Designing an antibody Fv against a DUF1659 domain

A binder at this site must reconcile two kinds of chemistry: helices bearing aliphatic side chains, and neighbouring strands and loops rich in charged and polar groups. Burying the former sheds water favourably, whereas burying the latter is costly without suitable partners. The target is a DUF1659 domain-containing protein from a Bacillota bacterium. Every structure and binding verdict here is computed, not measured.

Target sequence: MPVTKVALDSRLQVRYQTGVNEQGDPVYSTRNLGSVRADSDDQSLWTVAAVIAGLQQLPVAEVRRVDYAVLTETP

Starting design: VH: EVQLQQSGPELVKPGASVKMSCKASGYTFTFFFMHWVKQKPGQGLEWIGYILVLFDATKYNEKFKGKATLTSDKSSSTAYMELSSLASEDSAVYYCARGWLLSTFDYWGQGTLVTVSA VL: NIMMTQSPSSLAVSAGEKVTMSCKSSQSLTDDNSDDADLAWYQQKPGQSPKLLIYWASNRFSGVPDRFTGSGSGTDFTLTISSVQAEDLAVYYCHQSFFGWTFGGGTKLEIK

Folding the sequences together gives this model.
Amino acid sequence: MPVTKVALDSRLQVRYQTGVNEQGDPVYSTRNLGSVRADSDDQSLWTVAAVIAGLQQLPVAEVRRVDYAVLTETP
Amino acid sequence: EVQLQQSGPELVKPGASVKMSCKASGYTFTFFFMHWVKQKPGQGLEWIGYILVLFDATKYNEKFKGKATLTSDKSSSTAYMELSSLASEDSAVYYCARGWLLSTFDYWGQGTLVTVSA
Amino acid sequence: NIMMTQSPSSLAVSAGEKVTMSCKSSQSLTDDNSDDADLAWYQQKPGQSPKLLIYWASNRFSGVPDRFTGSGSGTDFTLTISSVQAEDLAVYYCHQSFFGWTFGGGTKLEIK
Repeated sequence: MPVTKVALDSRLQVRYQTGVNEQGDPVYSTRNLGSVRADSDDQSLWTVAAVIAGLQQLPVAEVRRVDYAVLTETP
Repeated sequence: EVQLQQSGPELVKPGASVKMSCKASGYTFTFFFMHWVKQKPGQGLEWIGYILVLFDATKYNEKFKGKATLTSDKSSSTAYMELSSLASEDSAVYYCARGWLLSTFDYWGQGTLVTVSA
Repeated sequence: NIMMTQSPSSLAVSAGEKVTMSCKSSQSLTDDNSDDADLAWYQQKPGQSPKLLIYWASNRFSGVPDRFTGSGSGTDFTLTISSVQAEDLAVYYCHQSFFGWTFGGGTKLEIK
């Protein structure tokens, strides 16, 4: 049976430095910014994340896009 | 200070359409999502959809696709919702709410009462 | 499709008492890639629009008194008011934003 991939909403996240540990290494946290459309382009998501992170004055280490999908049998 | 000022109450007939407004002030309008939420009298809250103003990108709760249309005007810092083909179940208070971090609604408008009367 | 269930639907307490209310989701609001649960609490006083109390399950929004405490993870969340005051009369809604946006049915708090 052929299989169809059905995209679900994606999640936009930022990983940012929250401090340093006792060895002087950076410590990070990952925050969920929220759900976005699966068909959102990467440049637009980057821009949204940068605006939100800038308003929060977060020292952003990376912007993440997490994509989700369901695989289902084609009828 | 962040404020969302919604347009006044609407009394409309079944089958008509209504367009309500939400004027934002005290922040950079284009940087935030504007969400819309329905509350029937004495009942809970139901999410309708959002507009990401910077890109005019919309997302709708499936229940409200075809019922609600979300737009914005960057020059006036105003978001709009139009409800079409109104019926008695559309009688409710409709809120606009600013999306902070996409997911939470940190500031809400005062609500627009829509009454659909035969 | 994530369902949100709040309990109790209503309760009445005397001022100064501790109140605890529950919010449960049909699936986890936390994923392996994040430290945060996508769970918020809102307060709606009679005749007013909702106000944000708690975000990310346990973070108080600016200006929210410290008598309000959010806790929980996964599918089970709690809002606690440590010493209820007369102005806390409201309906309290939980809200998930992990997939979509869904509110719980609310818990009505009355003060005797």

Binder residues are marked HC (heavy chain) or LC (light chain) and numbered sequentially along each chain; unmarked residues belong to the target.

(1) Relative to the starting design, HC Leu52Phe with LC Asn33Asp makes a better predicted binder. The starting design has no reliable pose. Now the phenylalanine in CDR-H2 rests against helical Val48, while the aspartate in CDR-L1 grazes Thr30 and Arg64. Added nonpolar surface and complementary charge may both help, but their effects cannot be separated. Both enter the working design.

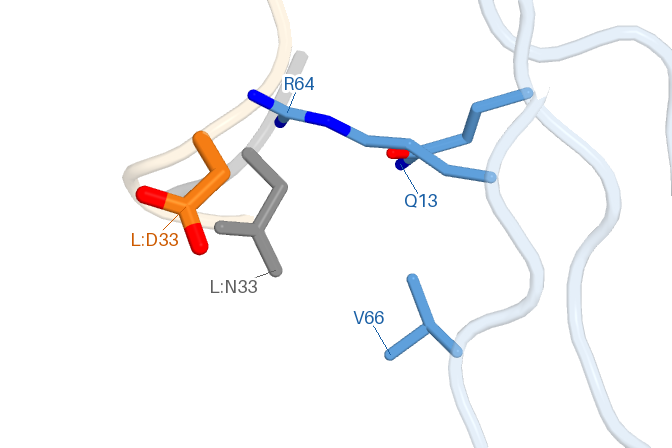
LC Asn33Asp near Gln13, Arg64 and Val66, with the old side chain gray, the new one orange and target residues blue. Each close-up shows one of several predicted models, with close polar atoms joined by dashes; the text goes by what most predictions agree on, which may be fewer bonds.

(2) LC Asp38Thr with LC Phe99Tyr produces far looser predicted binding than the working design, and no dependable pose. The aspartate forms a salt bridge with Arg11 and touches Asn32, while the CDR-L3 phenylalanine lies against Asp9 and Tyr68. Either the lost charge or the added hydroxyl could be responsible. Neither swap is kept.

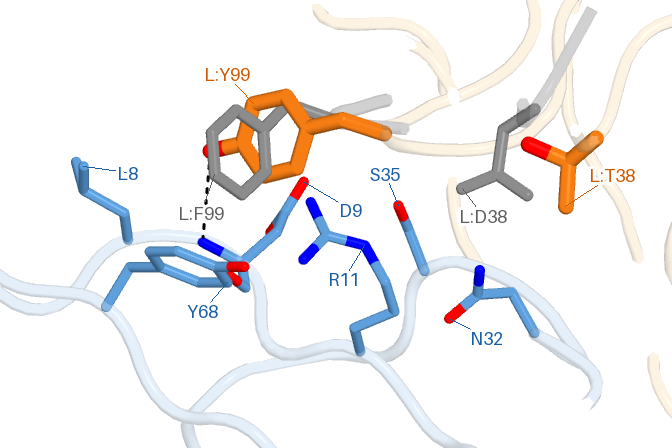
LC Asp38Thr and LC Phe99Tyr with Asp9, Arg11, Asn32 and Tyr68.

(3) Under HC Phe31Asn, predicted affinity hardly moves. In CDR-H1, phenylalanine covers Val51 and Leu55, whereas asparagine reaches only Val51. The Leu55 contact from this position thus seems dispensable, but with no gain the phenylalanine stays.

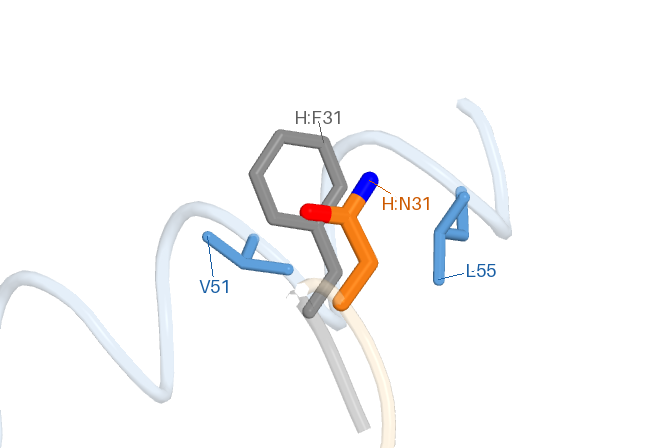
HC Phe31Asn beside Val51 and Leu55.

(4) LC Gly100Leu makes a much poorer predicted binder, whose placement is uncertain. The CDR-L3 glycine hydrogen-bonds to Asp9 through its backbone. Leucine probably crowds this approach or disfavours a loop shape open to glycine, and is rejected.

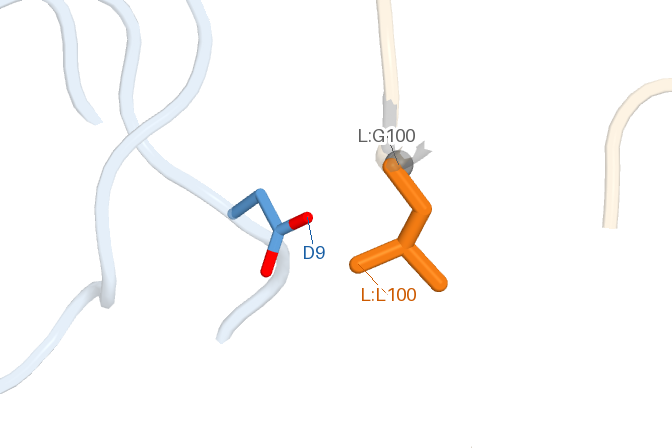
LC Gly100Leu near Asp9, with the variant laid onto the earlier pose.

(5) HC Phe33His with HC Leu101Val produces far looser modelled binding and no trustworthy pose. The original residues contact helical Val48 and Gln56, respectively. Histidine is more polar and valine shorter, so either could weaken coverage of the helix. Both are discarded.

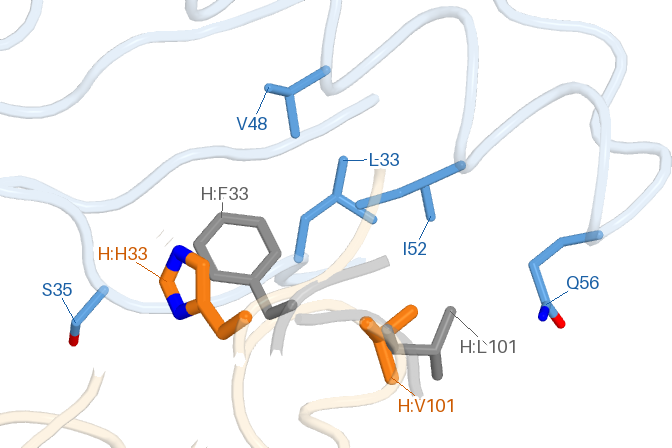
HC Phe33His and HC Leu101Val with Val48, Ile52 and Gln56.

(6) Under HC Phe52Leu with LC Phe98Trp, predicted affinity falls, and the pose becomes unreliable. The first swap removes the ring on Val48. The second enlarges a residue that lies against Arg11 and hydrogen-bonds to Ser35 through its backbone. Their costs cannot be apportioned, and both phenylalanines remain.

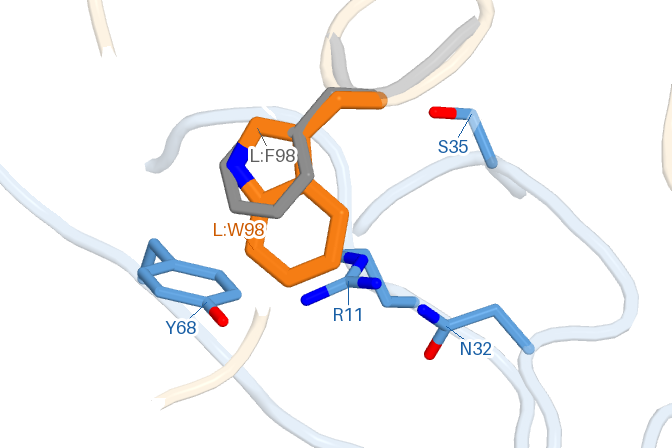
LC Phe98Trp near Arg11 and Ser35, with the variant laid onto the earlier pose.

(7) HC Leu101Met with LC Asp31Glu makes a roughly equivalent predicted binder. Methionine keeps the Gln56 contact and adds Ile52. Glutamate preserves the Arg11 salt bridge and Tyr68 hydrogen bond, adding a bond to Gln13. Elsewhere, LC Asp33 pairs with Arg64 and LC Phe98 bonds to Arg11, but LC Asp36 loses Arg31 and Asn32. Gains and losses may cancel, and neither swap is adopted.

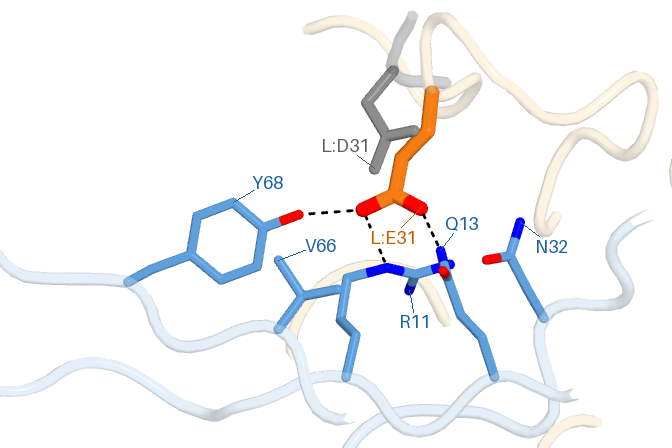
LC Asp31Glu with Arg11, Gln13 and Tyr68.

(8) HC Leu102Ile produces tighter predicted binding. In CDR-H3, leucine contacts Leu12, Leu33, Gly34 and Ile52, between strands and helix. Isoleucine gives up Leu12 but adds a backbone-to-backbone hydrogen bond with Leu33; its β-branching may favour the extended conformation needed. HC Leu101 also reaches Ile52 and LC Phe98 bonds to Arg11, although LC Asp36 leaves Arg31. Isoleucine joins the working design.

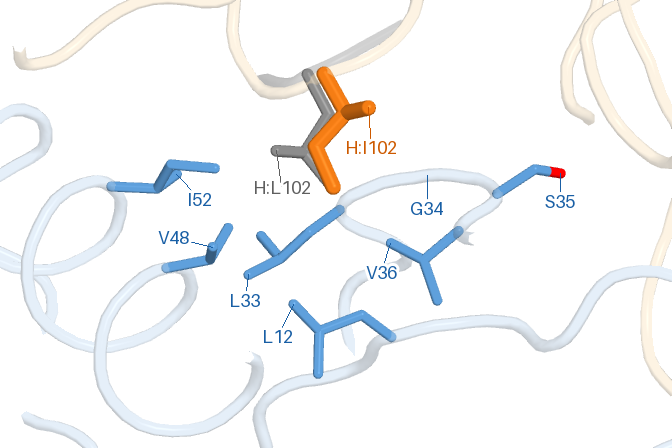
HC Leu102Ile among Leu12, Leu33, Gly34 and Ile52.

(9) Under HC Ile102Gln with LC Phe99Trp, expected affinity drops sharply, and no convincing pose remains. Glutamine brings a polar amide to the hydrophobic Leu33 and Ile52, while tryptophan enlarges a ring seated against Leu8, Asp9 and Tyr68. Either mismatch might suffice, and both swaps are dropped.

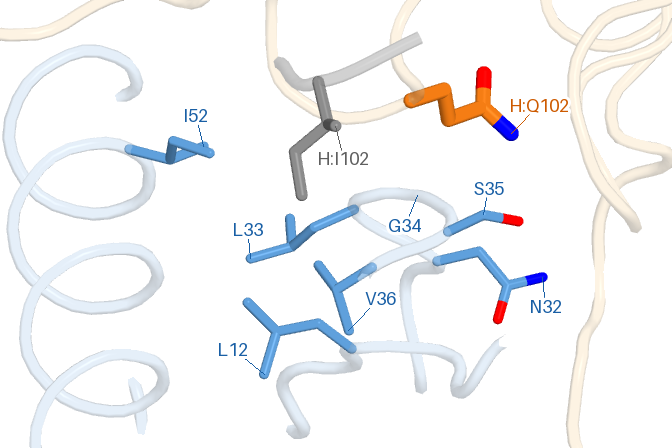
HC Ile102Gln near Leu33, Gly34 and Ile52, with the variant laid onto the earlier pose.

(10) HC Ile102Ser alone makes a far poorer predicted binder, again without a reliable pose. Serine could in principle form the same backbone bond to Leu33, but cannot replace isoleucine's nonpolar bulk against Leu33, Gly34 and Ile52. That burial appears essential, and isoleucine stays.

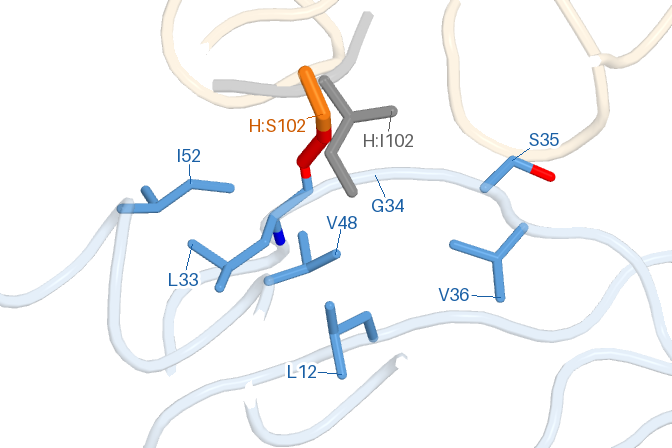
HC Ile102Ser among Leu33, Gly34 and Ile52.

(11) LC Phe98Asn produces much looser modelled binding and leaves the pose unresolved. Phenylalanine lies along Arg11 while its backbone bonds to Arg11 and Ser35. Asparagine has the same backbone groups, so the ring probably matters, whether by covering the arginine or by bracing the loop. The swap is rejected.

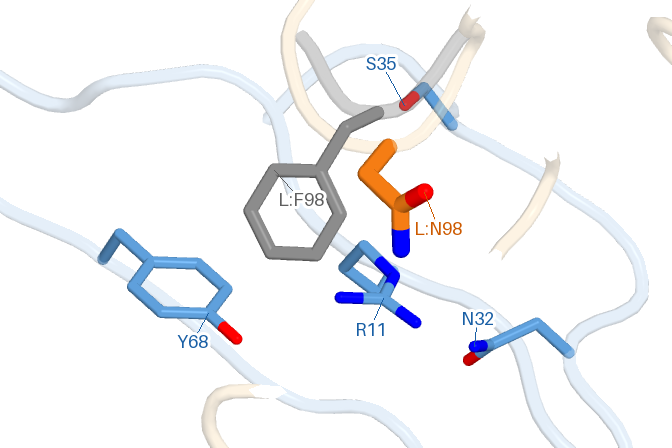
LC Phe98Asn beside Arg11 and Ser35.

(12) Under HC Phe55Leu, predicted affinity rises. Both CDR-H2 side chains contact helical Ser44 and Thr47, while the new model loses the HC Leu101 contact with Ile52 and the backbone bonds from LC Ser97 and LC Phe98 to Ser35. The contacts do not explain the gain, though leucine may fit these small residues more easily. It is carried forward.

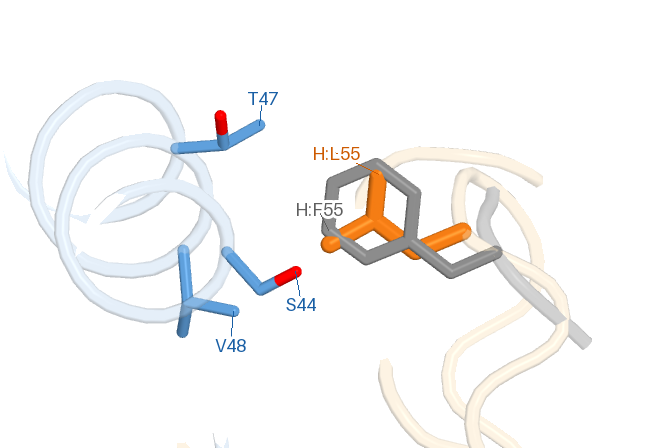
HC Phe55Leu against Ser44 and Thr47.

(13) HC Tyr50Leu with HC Ile102Phe makes a much poorer predicted binder. Tyrosine brushes Ser35, Val36 and Arg37, whereas leucine makes no lasting contact. Phenylalanine touches Leu33 and Ile52 but forfeits Gly34, Val48 and the backbone bond to Leu33. HC Ser103 bonds to that backbone instead, and LC Gly100 loses Asp9. The larger ring may displace the interface, although the swaps are confounded. Neither is retained.

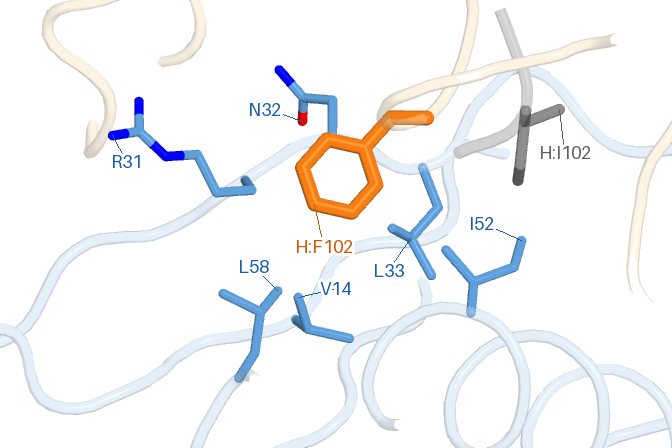
HC Ile102Phe near Leu33 and Ile52, with the old binder laid onto the new pose.

(14) HC Phe31Trp with LC Asp38Phe produces far looser predicted binding and an uncertain pose. Tryptophan adds bulk beside Val51 and Leu55, while phenylalanine removes the carboxylate that engages Arg11 and Asn32. Together with trial 2, this implicates the lost charge without isolating it. Both swaps are abandoned.

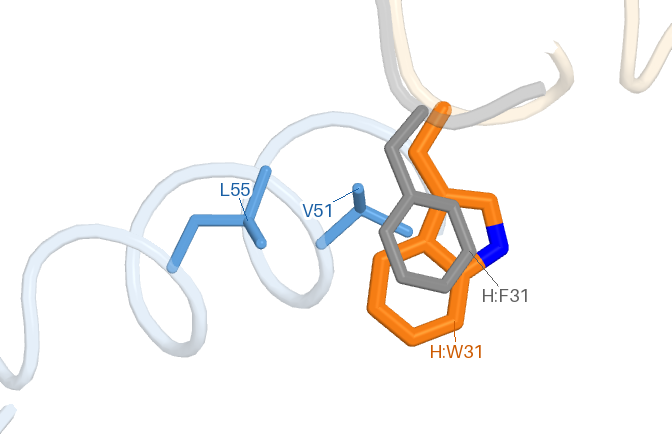
HC Phe31Trp beside Val51 and Leu55.

(15) Under LC Ser97Ile, modelled affinity declines. Serine only skims Arg11 and Ser35, and isoleucine only skims Gly34 and Ser35. Such faint contacts explain little, although the branched side chain may disturb CDR-L3. Serine remains.

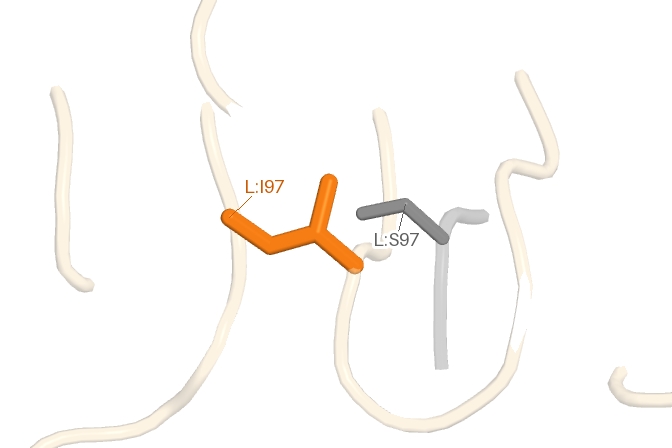
LC Ser97Ile, with no target residue close enough to be drawn.

(16) LC Trp101Asp makes a better predicted binder. Tryptophan leans on Ser35, whereas aspartate has no persistent target contact. However, backbone bonds form from LC Ser97 to Arg11 and from LC Phe98 to Ser35. The benefit therefore looks indirect, perhaps because removing the indole lets CDR-L3 settle against the strands. Aspartate enters the working design.

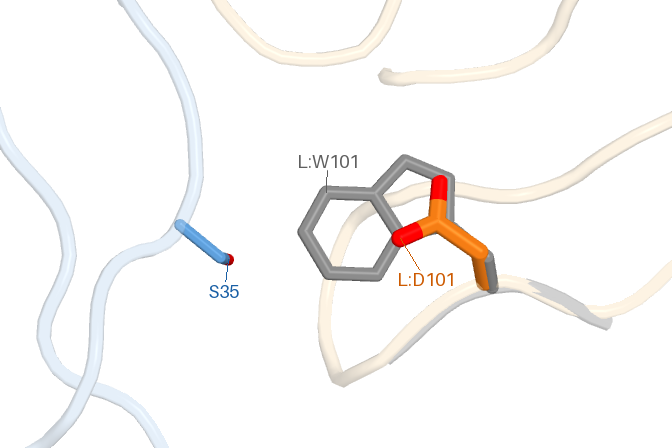
LC Trp101Asp near Ser35.

(17) HC Phe32Tyr produces essentially equivalent predicted binding. Either ring rests on Leu55, and HC Phe52 gains a contact with Val51. The hydroxyl seems tolerated but finds no evident partner, so phenylalanine stays.

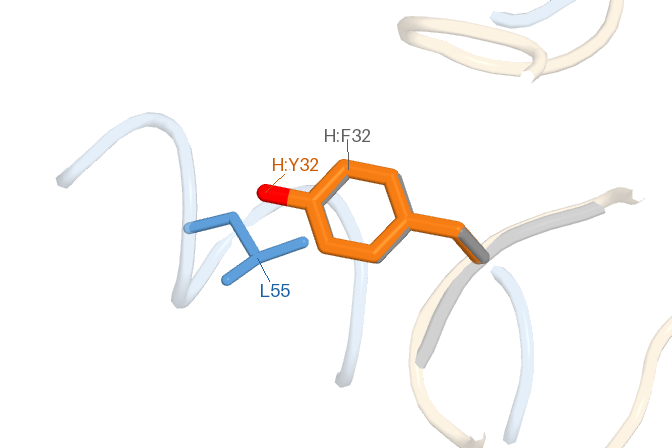
HC Phe32Tyr beside Leu55.

The best design overall is that of trial 16, carrying HC Leu52Phe, HC Phe55Leu, HC Leu102Ile, LC Asn33Asp and LC Trp101Asp. It has a confidently modelled interface and is predicted to bind far better than the starting design.

Final design: VH: EVQLQQSGPELVKPGASVKMSCKASGYTFTFFFMHWVKQKPGQGLEWIGYIFVLLDATKYNEKFKGKATLTSDKSSSTAYMELSSLASEDSAVYYCARGWLISTFDYWGQGTLVTVSA VL: NIMMTQSPSSLAVSAGEKVTMSCKSSQSLTDDDSDDADLAWYQQKPGQSPKLLIYWASNRFSGVPDRFTGSGSGTDFTLTISSVQAEDLAVYYCHQSFFGDTFGGGTKLEIK

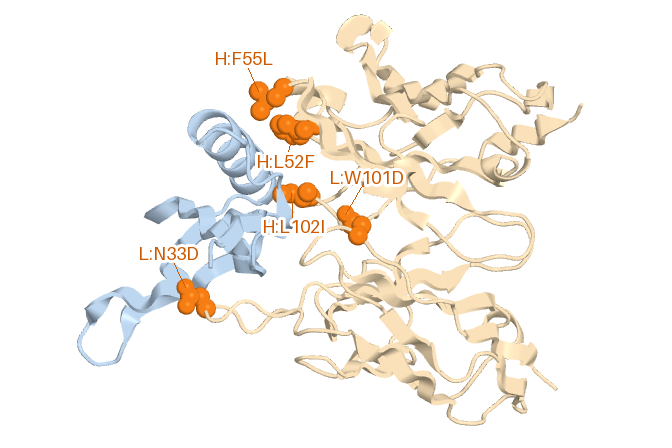
The final complex, with the target pale blue, the binder pale orange and side chains that differ from the start as orange spheres.

The predictions favour a binder that meets this target's helical surface with nonpolar side chains. HC Phe33 and HC Phe52 cover Val48, HC Phe31 and HC Phe32 cover Val51 and Leu55 with some latitude, and leucine is preferred to phenylalanine at HC 55, beside Ser44 and Thr47. At Leu33 and Gly34, HC 102 wants a medium-sized aliphatic residue, with isoleucine the best of those tried.

The polar surface calls for complementary charge and backbone hydrogen bonds. LC Asp31 and LC Asp38 pair with Arg11, LC Asp33 with Arg64, and HC Lys59 with Asp9. In CDR-L3, the models favour serine at LC 97, phenylalanines at LC 98 and 99, and glycine at LC 100, with the loop's backbone engaging Asp9, Arg11 and Ser35. They argue against serine at HC 102, asparagine at LC 98, and added bulk at LC 97 or 100, and prefer aspartate to tryptophan at LC 101. More tentatively, since the evidence comes from paired swaps, they discourage removing the charge at LC 38, enlarging the CDR-L3 rings, or placing glutamine or phenylalanine at HC 102.